# Shaping a Minibinder Against a Poxvirus IL-18 Binding Protein

The target is the IL-18 binding protein of Capripoxvirus. The site is a surface of strands, loops and a short helical stretch, mixing hydrophobic and charged side chains.

Target sequence: MISFKKVVICLTLFTTFYVVYSKCAKKRDLVIYFPHKEGENVLLQCKGYSHHSNYAYVYWLIGNNNSFVEFMNGDIYKERMYFNKKPLKCGKEPRSDLIIKNVTEEIKNTNLTCVLMDLEEPIKKTLILNDIWNCLNNTCEHKNGISEKKVSESESKNVIE

Starting minibinder, 89 residues: MSKEEKEKEEIRLEQLKEIKYVFENLDKILEKKTLKQRIEFLKFFLMHIERQYHRNEEVGDEEIEKELKDQYEKTKKVLEEVIEAEKKQ

Predicted starting complex, target first:
């Protein structure tokens, strides 16, 4: 006798196996690249990967009120959005660059948030420039939402001349 | 049109298409979410619709502006309903 439990387990395994094969292999991710050297001008690159090719954005929000860059002073804050026009086998790689000119002490203490928005839960990463630059001057603990591996990669490129 | 202007226009048009996709499938998308997850998704989606409204105001496309306003108002009503449902839990 094949029990109902054995039939349910078999169907569940088949459904789970099918779902795994139909999913993108690469994990959803959001990574911020930032400069190690303090400066008057800052470029922050935010790169995302989403499994959804039909709705996925990467974008920046400024301050505690989470304002879109285009609502900010355009002489100071600029955003350039990209996405890969070449078709990916699975998913989408949206990107947004935040460009800040004439960085003041106030701006160094302003929340800068990058968001991957797709059909799942958003991935959000927030940074404060002074926290990052103070961390680089002292022994660091990892900051929430920032990949140390990507920071190290950028630091190596800057050091190797 | 310059290369930069063409890329900006392509991004604008793609994002309008993506908003329309989400709006037309909103019930299916929300079905898989908890009430708290629905609230967060709807708040971000409304921000994106508003962003596109401002971009399309600069272009002066009245049909798109009207469509975005309709999408915003209907989505905002859905958000208000989900907020009320969460309060009753």
């Amino acid at each position: 006798m094949i029990s109902f439990k054995k039939v349910v387990i078999c169907l569940t395994l088949f459904t789970t196996f099918y779902v795994v094969y139909s999913k993108c292999a690469k994990k959803r991710d959001l990574v911020i690249y930032f400069p190690h050297k303090e400066g008057e001008n800052v470029l922050l690159q935010c790169k995302g990967y989403s499994h959804h090719s039909n709705y996925a954005y990467v974008y920046w929000l400024i301050g505690n009120n989470n304002s879109f860059v285009e609502f900010m002073n355009g002489d100071i804050y600029k955003e350039r959005m990209y996405f890969n026009k070449k078709p990916l086998k699975c998913g989408k790689e949206p990107r947004s660059d935040l460009i800040i000119k004439n960085v003041t002490e106030e701006i160094k203490n302003t929340n800068l948030t990058c968001v991957l928005m797709d059909l799942e839960e958003p991935i959000k990463k927030t940074l404060i420039l002074n926290d990052i630059w103070n961390c680089l001057n002292n022994t660091c603990e990892h900051k929430n939402g920032i990949s140390e591996k990507k920071v190290s990669e950028s630091e190596s490129k800057n050091v190797i001349e | 049109m310059s290369k930069e202007e063409k890329e900006k226009e392509e991004i604008r048009l793609e994002q309008l298409k993506e908003i329309k996709y989400v709006f037309e499938n909103l019930d299916k998308i929300l079905e898989k979410k908890t009430l708290k997850q629905r609230i967060e998704f709807l708040k971000f989606f409304l921000m994106h619709i508003e962003r596109q409204y401002h971009r399309n105001e600069e272009v002066g496309d009245e049909e798109i502006e009207k469509e975005l306003k309709d999408q915003y108002e209907k989505t905002k009503k859905v958000l208000e309903e989900v907020i009320e449902a969460e309060k009753k839990q």

Every structure and every gain, loss or tie described here is a computational estimate, not a measurement. Each candidate adds one mutation to the best design so far, and the mutation is carried forward only if predicted binding improves.

## The ends of the interface

The first candidate, p.His54Trp, replaces a histidine on binder helix 2 that rests against target Phe71. Predicted binding does not change. Tryptophan finds no lasting partner, while binder Gln15 picks up target Phe83. The histidine's contact may therefore be dispensable.

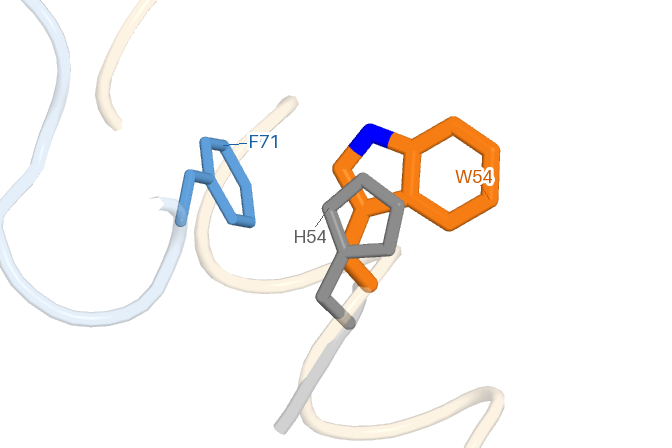
The p.His54Trp mutation beside target Phe71, with the old side chain gray, the new one orange and the target blue. Each close-up shows one of several predicted models, with close polar atoms joined by dashes; the text follows the consensus of the predictions, so the two can differ.

On helix 1, p.Glu7Phe replaces a glutamate that forms a salt bridge with target Arg80. The modelled complex is about as stable as before. The ring lies against target Tyr82 and Phe83, so aromatic packing may compensate for the lost charge pair.

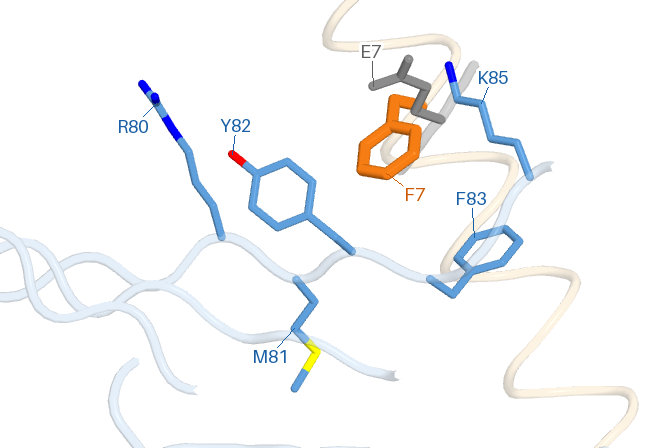
The p.Glu7Phe mutation with target Arg80, Tyr82 and Phe83.

## The hairpin around target Leu119

On helix 2, p.Gln37Lys replaces a glutamine lying against target Glu121. It raises predicted affinity greatly and is carried forward. Lysine keeps the packing and adds a salt bridge to Glu121, although binder Glu40 loses its bridge to target Lys124. Combining packing with charge pairing plausibly helps in this version of the binder.

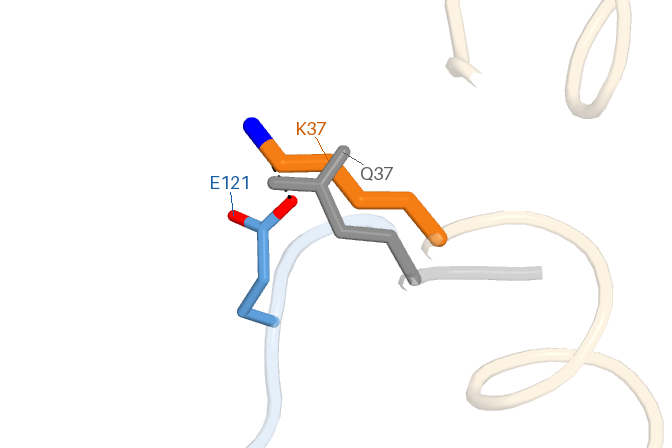
The p.Gln37Lys mutation beside target Glu121.

The mutation p.Ile29Lys alters a helix 1 isoleucine that touches target Leu119. Its predicted effect on binding is strongly unfavorable. Lysine still reaches Leu119, while binder Glu14 loses its salt bridge to target Lys92. A charge beside leucine may be costly in this setting, but the contacts do not explain so large a drop.

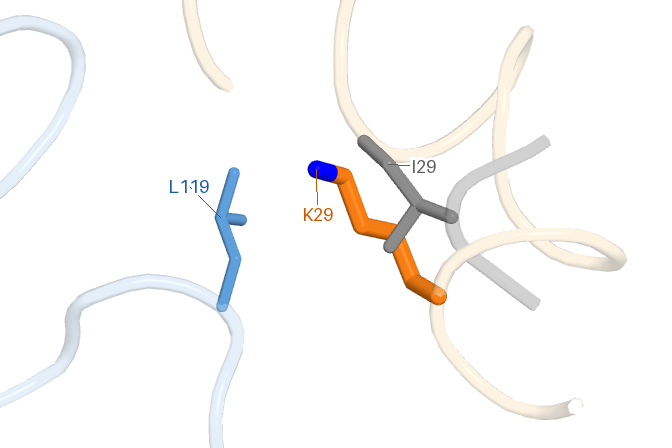
The p.Ile29Lys mutation beside target Leu119.

In p.Phe41Ile, the residue replaced is a helix 2 phenylalanine seated on target Met117 and Leu119. Computed against the best design so far, the outcome is sharply negative. Isoleucine meets target Glu120 instead, and binder Lys33 loses its hydrogen bond to the Leu119 backbone. The smaller, branched side chain probably cannot cover this hydrophobic patch.

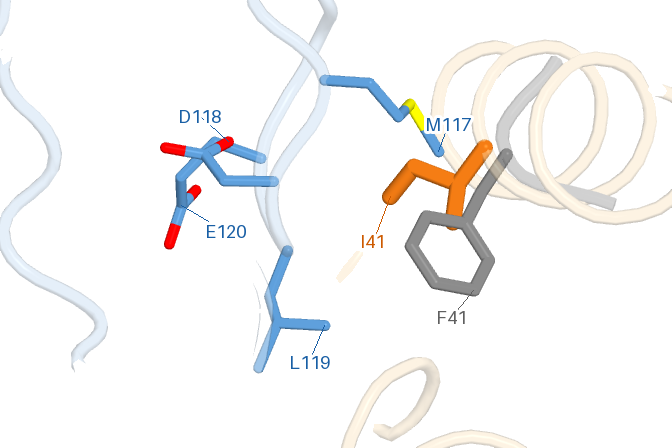
The p.Phe41Ile mutation with target Met117, Leu119 and Glu120.

The mutation p.Lys37Arg exchanges the lysine that both lies against and pairs with target Glu121. This candidate ranks lower for predicted binding. Arginine retains the salt bridge but loses the packing, suggesting that positive charge alone is insufficient.

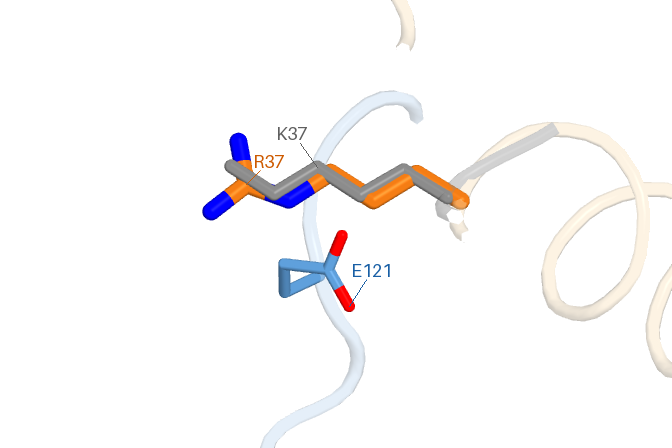
The p.Lys37Arg mutation beside target Glu121.

## The surface from target Tyr55 to Pro122

On helix 1, p.Glu18Gly removes a side chain that touches target Asn54 and Tyr55 and forms a salt bridge with target Lys92. Predicted binding increases, and Gly18 joins Lys37 in the best design so far. Glycine hardly reaches the target, but binder Glu40 regains its bridge to target Lys124, and binder Phe44 meets target Val115. Removing a bulky, charged group may let the helices settle more favorably.

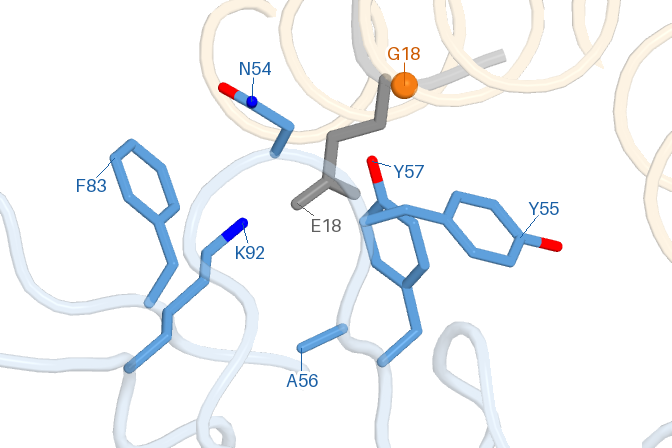
The p.Glu18Gly mutation with target Asn54, Tyr55, Tyr57 and Lys92.

On helix 2, p.Phe44Ala replaces a ring spanning target Val115, Met117, Pro122 and Lys124. The mutation destabilizes the modelled complex. Alanine keeps only Met117. Binder Glu40 also loses target Pro122 and Lys124, and binder His48 loses a hydrogen bond to target Tyr55. The ring apparently both covers the surface and steadies other contacts.

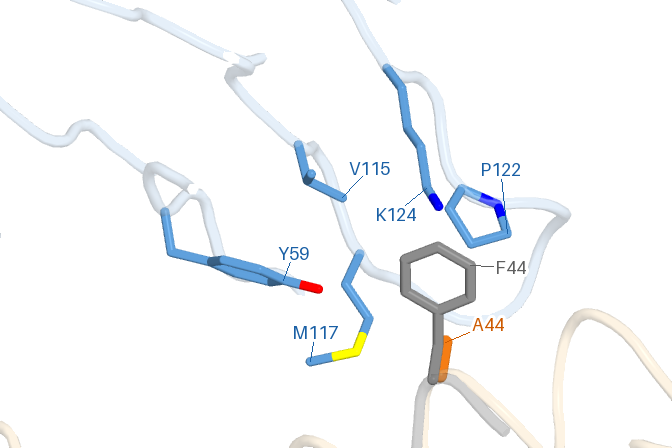
The p.Phe44Ala mutation with target Val115, Met117, Pro122 and Lys124.

The mutation p.Tyr21Gln changes a helix 1 tyrosine that leans on target Asn54. It lowers predicted affinity. Glutamine only grazes Asn54, probably because a flexible amide offers less packing surface than a flat ring.

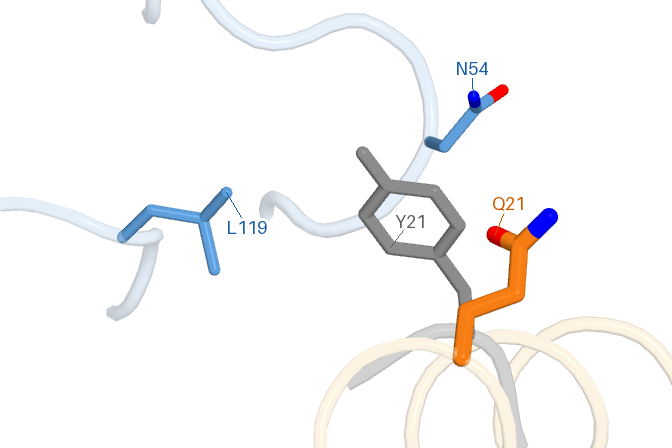
The p.Tyr21Gln mutation with target Asn54 and Leu119.

The mutation p.Phe41Trp enlarges the helix 2 ring that sits on target Met117 and Leu119. The predicted effect is favorable for binding, and Trp41 is carried forward. Tryptophan keeps both contacts, takes over target Pro122 from binder Glu40, and hydrogen-bonds to the backbone of target Asp118. Together with the isoleucine result, this suggests a preference for a broad aromatic face, with the indole NH supplying a donor that phenylalanine lacks.

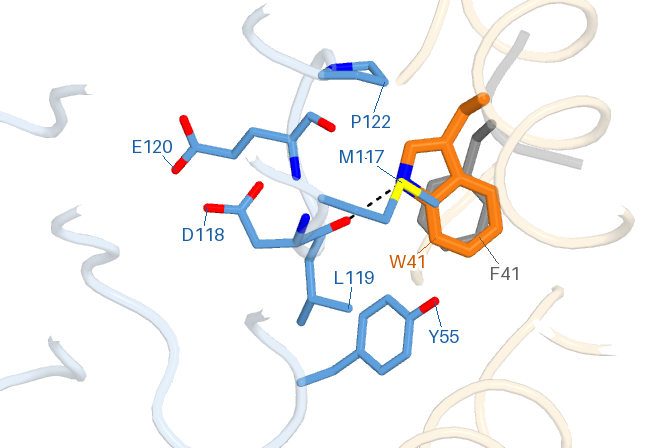
The p.Phe41Trp mutation with target Met117, Asp118, Leu119 and Pro122.

## The contact face of binder helix 1

In p.Ile11Phe, the residue replaced lies across target Met81, Tyr82 and Phe83. Computed binding is flat relative to the best design so far. Phenylalanine touches Met81 and Phe83 but not Tyr82, while binder Glu14 gains packing and a hydrogen bond with target Tyr57. These changes may cancel.

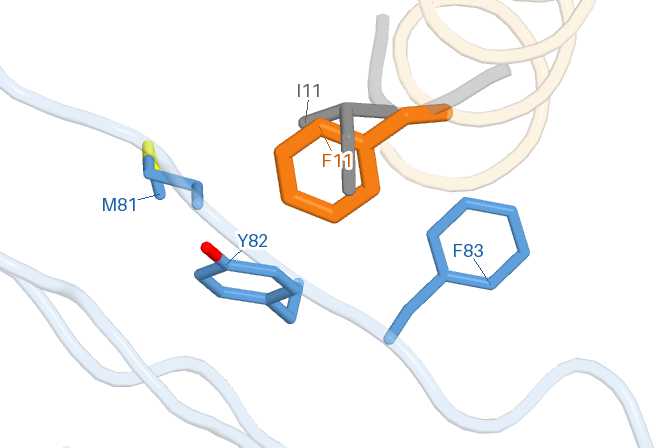
The p.Ile11Phe mutation with target Met81, Tyr82 and Phe83.

The mutation p.Gly18Ser adds a small side chain where glycine just brushes target Asn54 and Tyr55. The two designs rank about equally for predicted binding. Serine rests against Tyr55, and binder Ile11 loses target Tyr82. Since serine matches glycine, which outranks glutamate, small size or absence of charge is probably what counts.

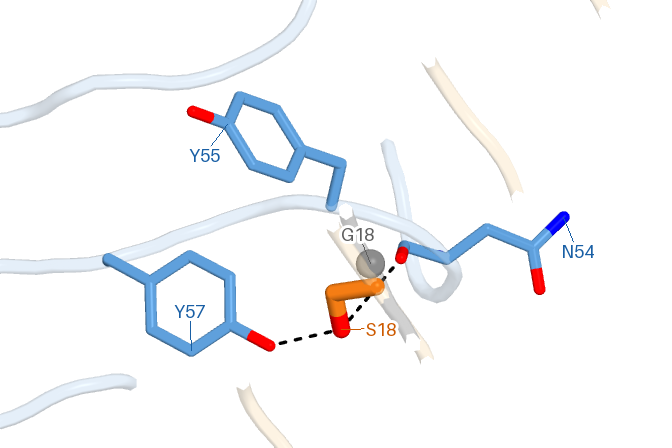
The p.Gly18Ser mutation with target Asn54, Tyr55 and Tyr57.

## Target Glu121 and Leu119

On helix 2, p.Lys37Glu reverses the charge of a lysine that, in the current model, touches target Glu121 without a salt bridge. No change in binding is predicted. Glutamate preserves the packing despite bringing like charges together, so charge at this position seems to matter little in the design carrying Gly18 and Trp41.

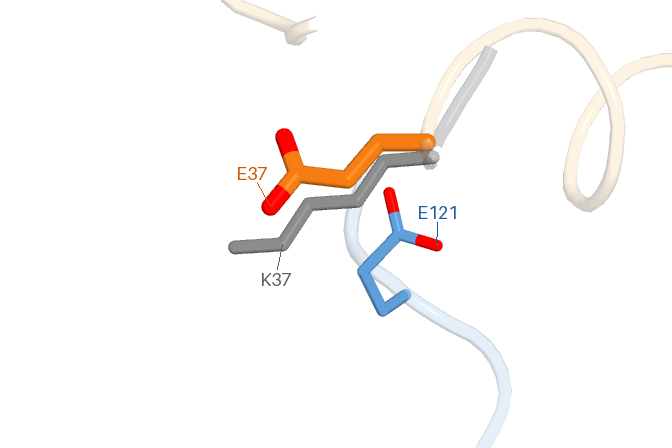
The p.Lys37Glu mutation beside target Glu121.

The mutation p.Lys37Ile swaps the same lysine, lying against target Glu121, for a hydrophobic residue. It leaves the predicted stability of the complex essentially unchanged. Isoleucine also touches Glu121, consistent with packing now being sufficient. Yet the original glutamine makes that contact too, so packing alone cannot explain lysine's earlier advantage.

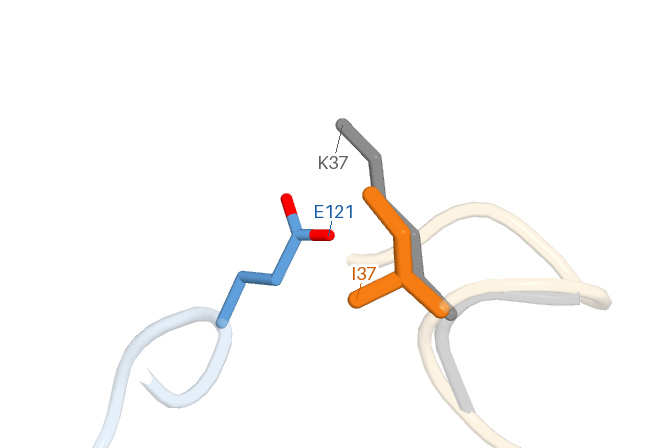
The p.Lys37Ile mutation beside target Glu121.

The mutation p.Ile29Lys is now made alongside Gly18 and Trp41, again replacing the isoleucine against target Leu119. This time it keeps predicted affinity about the same. Lysine holds the contact, and binder Val22 also reaches Leu119. Extra support from Val22 or Trp41 may cushion a previously costly change: a mutation's effect depends on the sequence around it.

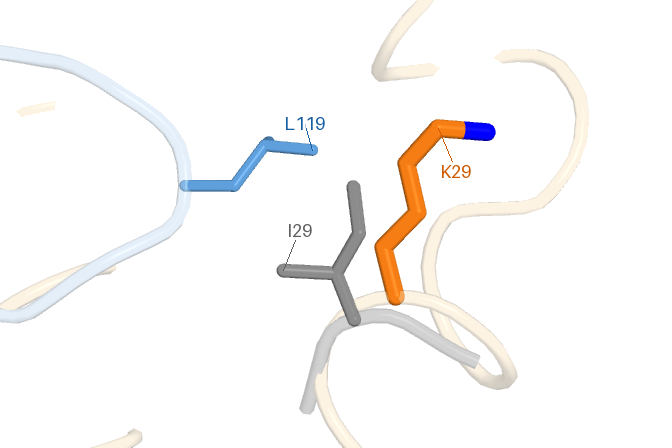
The p.Ile29Lys mutation next to target Leu119.

## The edge around target Arg80 and Phe83

On helix 1, p.Glu10Lys replaces a glutamate resting on target Phe83. The predicted effect on binding is neutral. Lysine keeps that contact while approaching the like charge of target Lys85. Either side chain can presumably pack through its methylene groups, with water screening the charged tip.

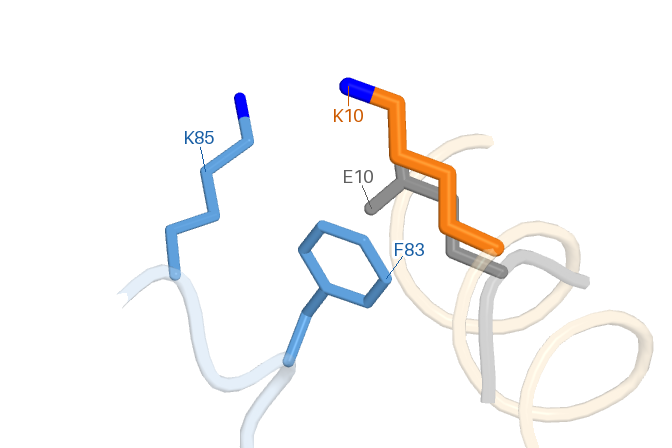
The p.Glu10Lys mutation with target Phe83 and Lys85.

The mutation p.Glu7Arg reverses the charge of the helix 1 glutamate paired with target Arg80. Computed binding is level with the best design so far. Arginine lies against Arg80 despite their like charges and hydrogen-bonds to the backbone of target Met81. Binder Glu4 takes over the salt bridge, which may offset the loss.

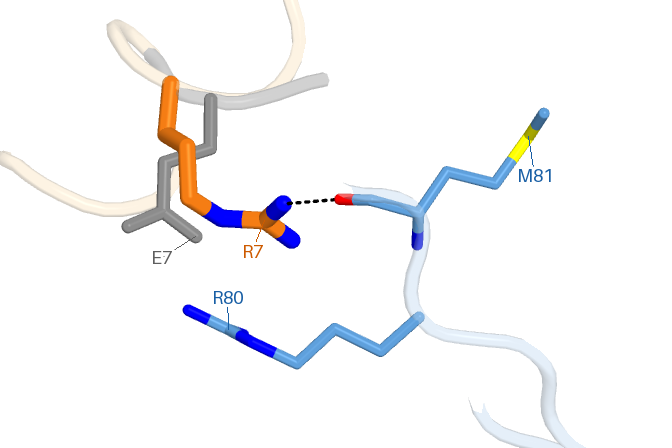
The p.Glu7Arg mutation with target Arg80 and Met81.

## The whole interface

The best design overall carries p.Glu18Gly, p.Gln37Lys and p.Phe41Trp. It ranks far above the start for predicted binding, and its interface is modelled with confidence.

Final sequence: MSKEEKEKEEIRLEQLKGIKYVFENLDKILEKKTLKKRIEWLKFFLMHIERQYHRNEEVGDEEIEKELKDQYEKTKKVLEEVIEAEKKQ

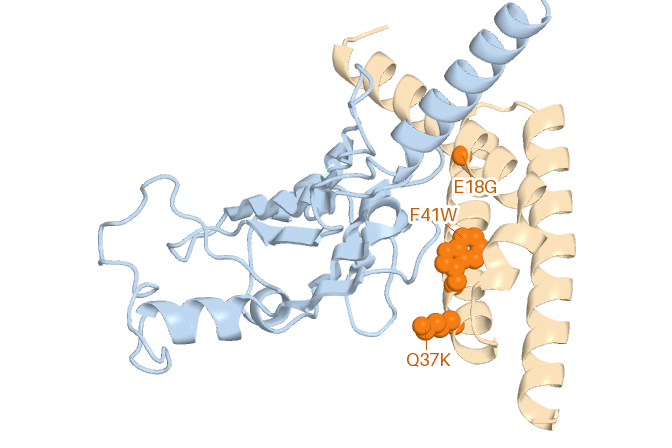
The final complex, with the target pale blue, the binder pale orange and the side chains that differ from the start as orange spheres.

The predictions favor large aromatic side chains over the patch around target Met117: tryptophan at binder position 41 and phenylalanine at 44. They also favor tyrosine at binder position 21 against target Asn54, and a small, uncharged residue at binder position 18. Lysine at binder position 37 brings a large predicted gain opposite target Glu121, although glutamate and isoleucine do about as well in the final background. Isoleucine is the safer choice at binder position 29.

Binder Met47, His48, Arg51 and Arg55 complete the modelled interface with hydrophobic packing, hydrogen bonds to target tyrosines, and salt bridges to target Glu70 and Glu79, but their importance is untested. Binder positions 7, 10, 11 and 54 tolerate the mutations tried.

The predictions argue against replacing the binder's rings at 21, 41 or 44 with smaller side chains, against glutamate at 18, and against arginine at 37, where a salt bridge comes without close packing.